Designing a nanobody against a Treponema PIN domain

A surface made of loops and the helices beside them poses a mixed chemical problem. Its nonpolar side chains need covering, while any polar group that a binder buries needs a new partner to replace water. Here the surface belongs to a PIN domain-containing protein from Treponema, and the binder is a nanobody. All structures and effects on binding described here come from a prediction model, not from laboratory tests.

The target sequence is MNGNILDTNIIIHILKGDSIVAGEAKKAGLIYIPVIVLGELMFGAEKSNLKQSNKEKYLRFCLSYPLLDVTRDVAQKYGKLKNILQTNGDILPENDIWISAIAITNEMTIITKDKHFERIPDLRIIKL

The starting nanobody is EVQLVESGGGLVQAGGSLRLSCVASGIDIEESQMAWYRQPPGNERDWVATIFGDQTGYADSVKGRFTVSRDNAKNTLYLQMNSLEPEDTATYYCWDSEAMIWGQGTLVTVSS

Here is the predicted structure of the unmutated complex.
């Protein structure tokens, strides 16, 4: 399966009108959204002053692309990745490990500004 | 103004085929990720297929039976649906990621 996934920060940049980020995401090809990223956006909306408006905006953006779930295979990949990272002394946010497991399981590239993803073995990255 | 107009839906018996079209105006479909979605009666809208450039993706439920394609000269997105099953009954929508708009939909009914 070919494709690219967006992390949460990239989506926020696109929705705020960052044409450079939007252009780079478009150049990459097909876009998919991990369900974990949708969860992060929903949490951001709940924390905001415009809860309902932000929920609708984020949901519309995310649900317009194919949504990638946490499957049994993704969960197995997550366990292997977390053990490798702990053995190497690498500390990453839990959600980044889940997002990476989704990307690797689906053979997709992550588009991100976050250097943390570079610590994950076998992950293909377009770093903006 | 950007518009997407779906057509080609209808009543078909199980095992049959249909070809859906989505004619776009106000955008260049070559420049965006486009998709087909479907909404079965009383259910949420589900992703079916997507296309950008030469790359395509399909939901597991339609792989091997449906083919998404486009004709850039006609600014038209297609969905070839073969080996139709009653579970494929839905309103089918075309969608463009750049403009973030839906078409009005075209109804496909597959009878047993």
């Amino acid at each position: 399966m070919n494709g690219n996934i967006l992390d949460t920060n990239i989506i926020i940049h696109i929705l705020k009108g960052d044409s450079i980020v939007a252009g780079e995401a478009k150049k990459a090809g097909l876009i998919y959204i991990p369900v974990i990223v949708l969860g992060e956006l929903m949490f951001g909306a709940e924390k905001s002053n415009l809860k309902q408006s932000n929920k609708e905006k984020y949901l519309r953006f995310c649900l317009s692309y194919p949504l990638l779930d946490v499957t049994r295979d993704v969960a197995q990949k997550y366990g292997k990745l977390k053990n490798i990272l702990q053995t190497n002394g690498d500390i990453l946010p839990e959600n980044d490990i889940w997002i990476s497991a989704i990307a690797i399981t689906n053979e997709m590239t992550i588009i991100t500004k976050d250097k943390h993803f570079e610590r994950i073995p076998d992950l293909r990255i377009i770093k903006l | 103004e950007v518009q997407l107009v779906e057509s080609g839906g209808g009543l078909v018996q199980a095992g049959g085929s249909l070809r859906l079209s989505c004619v776009a105006s106000g955008i260049d479909i070559e420049e965006s990720q486009m998709a087909w979605y479907r909404q079965p009666p009383g259910n949420e809208r589900d992703w079916v297929a997507t296309i950008f450039g030469d790359q395509t993706g399909y939901a597991d439920s339609v792989k091997g039976r449906f083919t998404v394609s486009r004709d850039n000269a006609k600014n038209t997105l297609y969905l070839q649906m073969n080996s139709l099953e009653p579970e494929d009954t839905a309103t089918y929508y075309c969608w463009d990621s750049e403009a973030m708009i839906w078409g009005q939909g075209t109804l496909v009914t597959v009878s047993s």

Residues are numbered sequentially along each chain, without an antibody numbering scheme. At the start, the nanobody's CDR1 and CDR2 meet the target's K26, at a helix end, and the following loop through L30 and I31. CDR3 and the framework reach a second stretch, from R60 to P66. Each design is made from and compared with the working design, the best so far.

The first design, G57F in CDR2, is a far poorer predicted binder. The glycine only grazes the target's L30 and Y32, and with phenylalanine the model finds no convincing placement for the nanobody. There may be too little room for a ring, or the backbone may need glycine's flexibility.

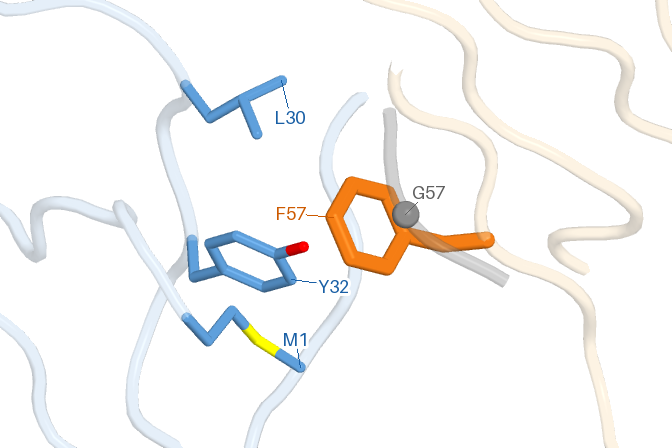
G57F near the target's M1, L30 and Y32, with the old side chain gray, the new one orange and target residues blue. Dashes in these pictures mark polar contacts in a single prediction; the description keeps to bonds found in a majority of the models.

F52E, also in CDR2, scores below the working design. The phenylalanine lies against the target's K26, G29 and L30, while glutamate keeps only the last two. No salt bridge forms with K26, so the substitution seems to give up contact without gaining a partner for its charge.

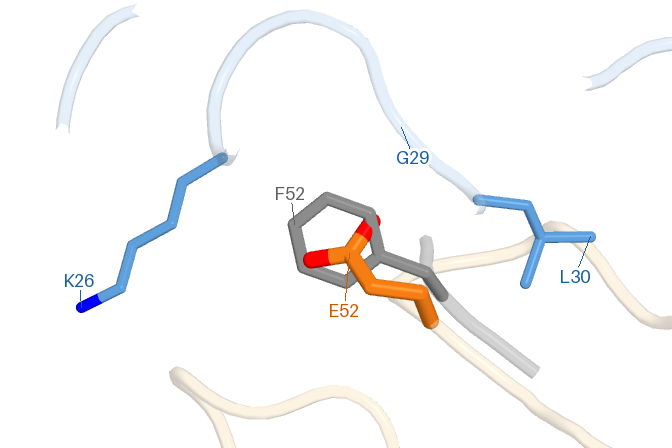
F52E beside the target's K26, G29 and L30.

The CDR2 substitution Q55L is predicted to impair binding severely. Glutamine both rests against the target's L30 and hydrogen-bonds to its backbone. Leucine could offer only nonpolar contact, and the complex loses any reliable pose, which suggests that the polar bond matters.

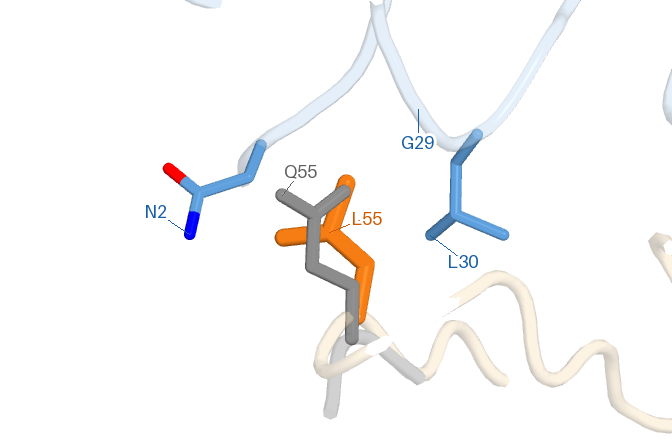
Q55L, laid onto the earlier design's pose, with the target's N2, G29 and L30.

With I51V in CDR2, predicted binding is essentially unchanged. Both side chains merely brush the target's L30, so the missing carbon probably contributes little. The starting sequence remains the working design.

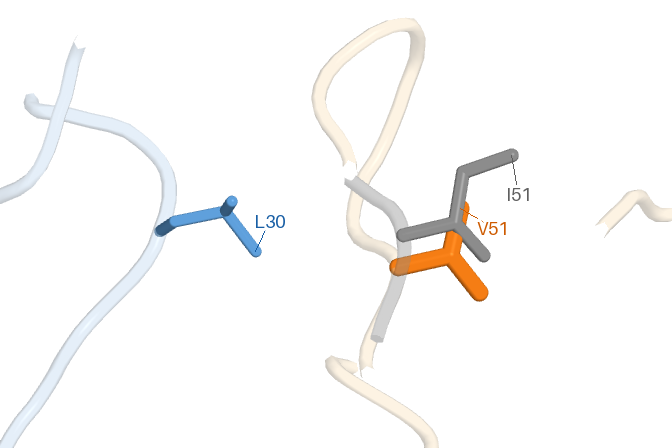
I51V near the target's L30.

The next design combines Q33S in CDR1 with G57A in CDR2 and scores far below the working design. The nanobody's Q33 touches the target's L30, I31 and Y65 and hydrogen-bonds to the I31 backbone, bridging both stretches of the site. Serine may be too short for this, and alanine adds a methyl group where glycine skimmed L30 and Y32. No dependable pose emerges, and either substitution could be responsible.

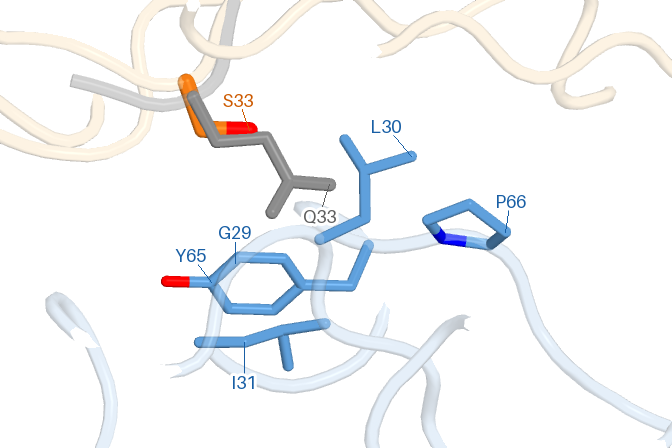
Q33S with the target's G29, L30, I31, Y65 and P66.

S97E in CDR3 makes a much poorer predicted binder. Serine sits against the target's Y65, and glutamate touches both Y65 and S64. The added contact does not explain the loss, though a larger, charged group may be hard to accommodate against these uncharged residues.

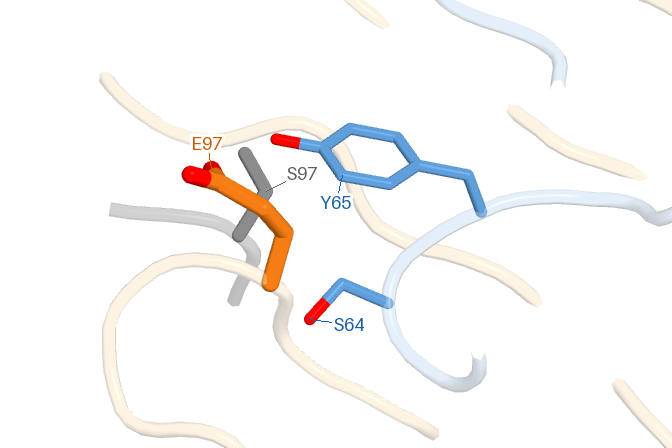
S97E beside the target's S64 and Y65.

Q33P, alone in CDR1, is predicted to impair binding greatly. Proline has no side-chain amide to bond with the target's I31 backbone, and its ring restricts the nanobody's own backbone. Either effect could explain why the model cannot settle on a pose.

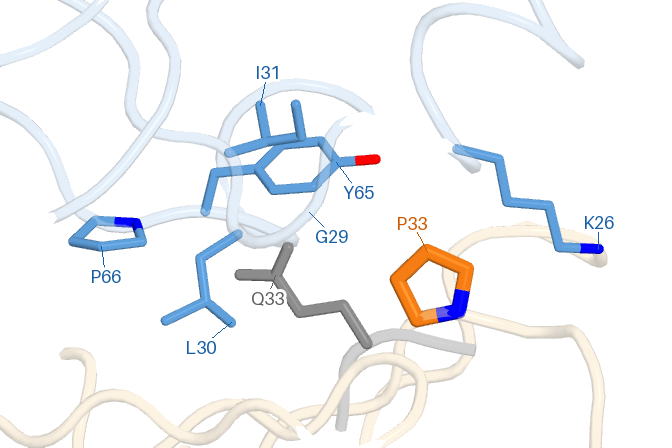
Q33P with the target's K26, G29, L30, I31, Y65 and P66.

Together, D28T in CDR1 and Q55E in CDR2 are predicted to improve binding. Nanobody position 28 has no consistent target contact before or after. E55, like glutamine, lies against the target's L30 and bonds to its backbone, presumably as an acceptor. These unchanged contacts neither explain the gain nor show which substitution supplies it. Both enter the working design.

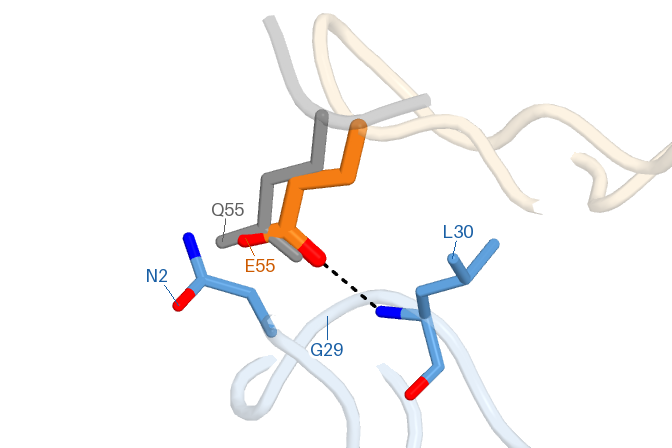
Q55E with the target's N2, G29 and L30.

E98Y in CDR3 scores below this new working design. The glutamate forms a salt bridge with the target's K26, whereas tyrosine makes no lasting contact. Losing the charge pair is the likely cost.

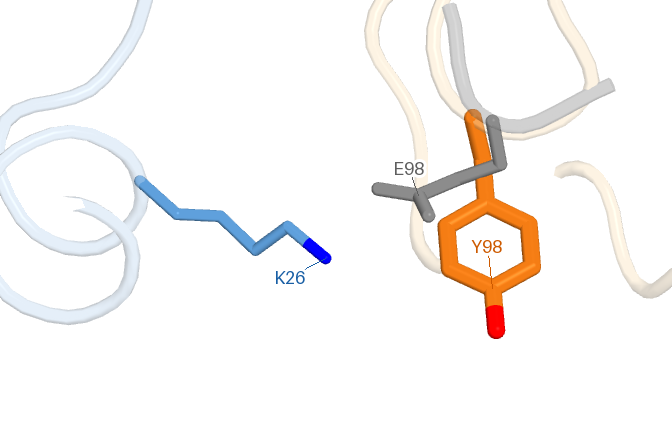
E98Y near the target's K26.

F52K in CDR2 gives a better predicted binder. Phenylalanine offers only packing against the target's K26, G29 and L30. Lysine keeps the packing with G29 and L30 and adds hydrogen bonds to the backbone of A25, K26, A28 and G29. Where a helix ends, carbonyl oxygens are left without their usual partners, and an ammonium group is well suited to gather them. This would also explain why glutamate, which cannot donate such bonds, fares poorly here. K52 is carried forward.

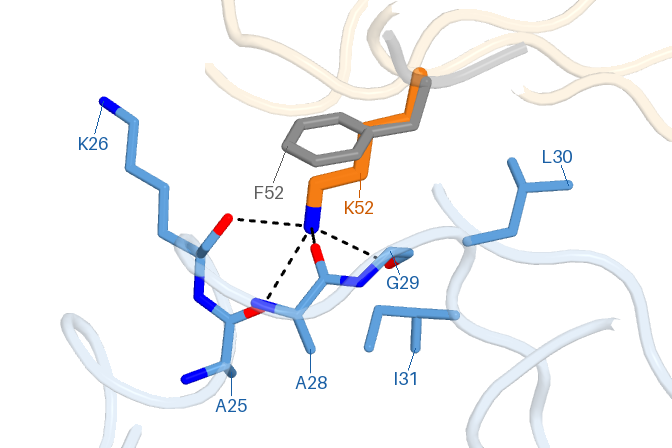
F52K with the target's A25, K26, A28, G29, L30 and I31.

A design with both K52H and E55R in CDR2 is a poorer predicted binder. Histidine lies against the target's K26, G29 and L30, but of lysine's backbone bonds it retains only the one to G29. Arginine still touches L30 but loses the bond to its backbone. Both losses plausibly contribute, though their shares cannot be separated.

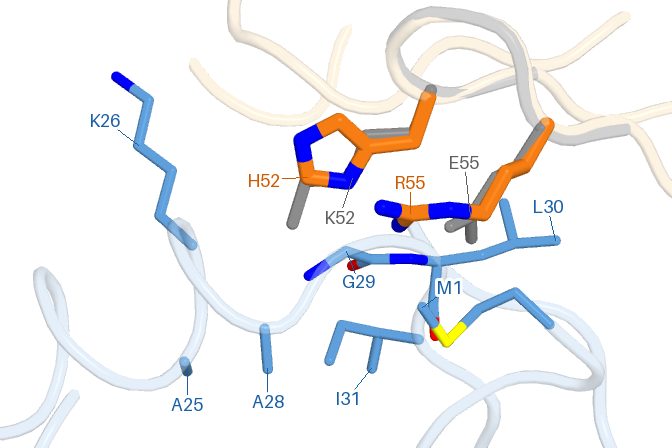
K52H and E55R with the target's M1, A25, K26, A28, G29, L30 and I31.

Pairing T56I in CDR2 with S97N in CDR3 is predicted to impair binding sharply. Position 56 stays at the fringe of the target's L30, while asparagine presses on S64 and Y65, which serine only skims in the working design. Elsewhere, the nanobody's Y37 gains a bond to the Y65 backbone, but K52 loses its bond to A25, and W95 loses both its contact with L63 and its bond to S64. The interface appears to shift, though this pair alone cannot show which substitution moves it.

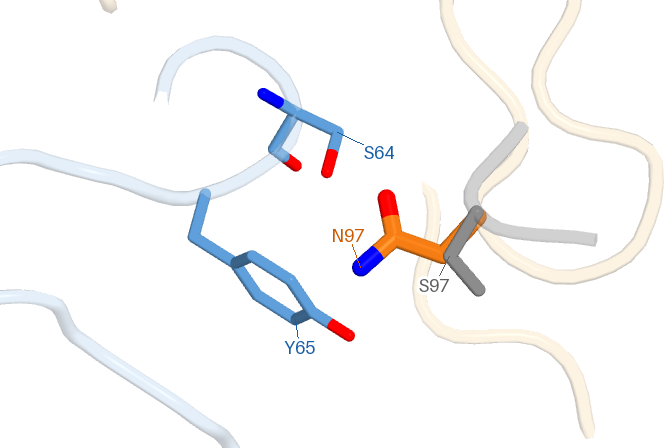
S97N, from the paired design, beside the target's S64 and Y65.

T50Y in CDR2 with W95R in CDR3 scores far below the working design. The nanobody's T50 fits against the target's L30 and P66, and W95 lies across R60, L63 and S64, hydrogen-bonding to S64. The variant has no trustworthy pose. Tyrosine may crowd its space, and arginine puts a positive charge near R60 in place of a broad ring, but neither is tested alone.

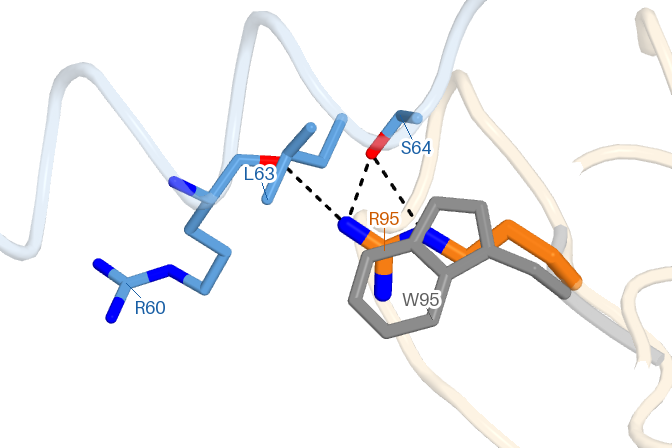
W95R with the target's R60, L63 and S64.

On its own, S97N is a far poorer predicted binder, so it is enough to account for the earlier loss with T56I. Asparagine packs against the target's S64 and Y65 and hydrogen-bonds to both, and the nanobody's Y37 also gains bonds to their backbone. However, W95 again loses L63 and its bond to S64, and the framework's W102 loses L63 too. The new bonds seem not to repay the disturbed tryptophan packing. Together with S97E, this suggests that position 97 needs a small side chain.

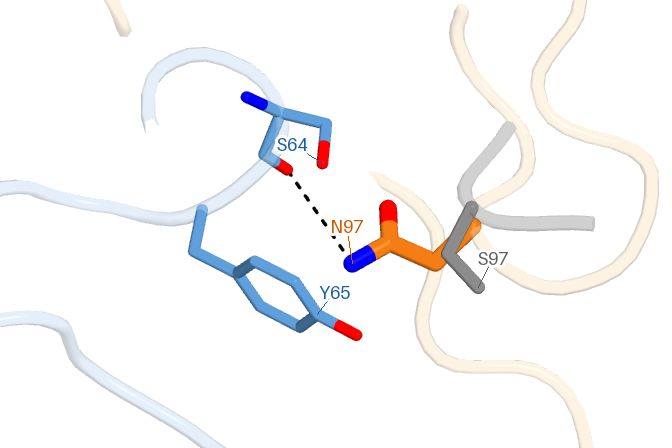
S97N as a single substitution, beside the target's S64 and Y65.

T56S in CDR2 scores about level with the working design and is not kept. Threonine and serine both make only glancing contact with the target's L30, so the methyl group appears dispensable.

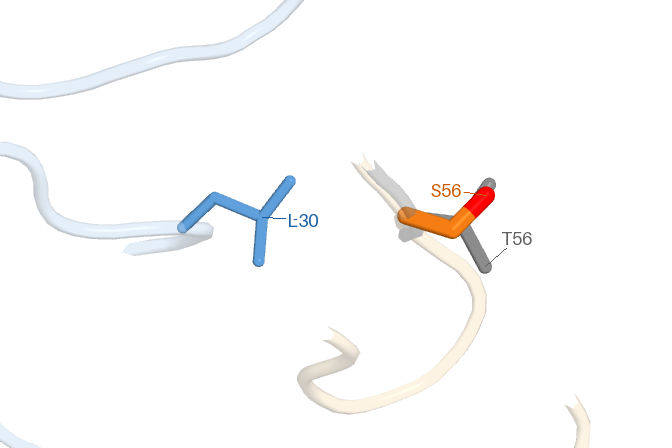
T56S near the target's L30.

A35V in CDR1 is predicted to improve binding and joins the working design. Alanine has no persistent target contact, while valine just reaches the target's L63, S64, Y65 and P66. The framework's W47 also gains a hydrogen bond to the backbone of the target's L67. Valine may fill a small gap and help this stretch settle against the nanobody.

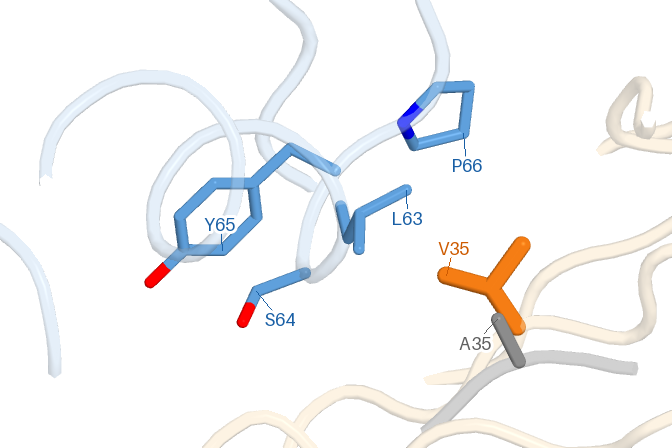
A35V with the target's L63, S64, Y65 and P66.

The best design overall carries D28T, A35V, F52K and Q55E. It is a far better predicted binder than the start, with a confidently modelled interface.

Its sequence is EVQLVESGGGLVQAGGSLRLSCVASGITIEESQMVWYRQPPGNERDWVATIKGDETGYADSVKGRFTVSRDNAKNTLYLQMNSLEPEDTATYYCWDSEAMIWGQGTLVTVSS

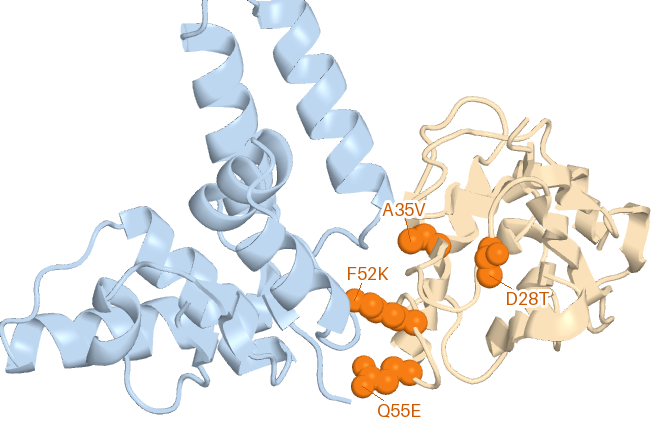
The final complex, with the target pale blue, the binder pale orange and side chains that differ from the start as orange spheres.

For this target, the predictions favor a binder that pairs with exposed backbone while covering the nonpolar side chains beside it. Along the target's A25 to I31, that means a long cationic donor such as lysine at nanobody position 52, glutamine at 33, and glutamate or glutamine at 55. Glutamate is preferred to tyrosine at 98, although its salt bridge is not among the final design's main contacts.

Along the target's R60 to L67, the favored design places Y37, W95 and W102 against L63, W47 and the compact T50 against P66, and the M100 backbone in a bond with R60. A modest valine at 35 suits the space between the chains, while positions 51 and 56 tolerate slight trimming. The predictions argue against bulk at 57, larger side chains at 97, proline at 33, an acid at 52 and a nonpolar residue at 55, and against gaining hydrogen bonds at the expense of the packing around the target's L63.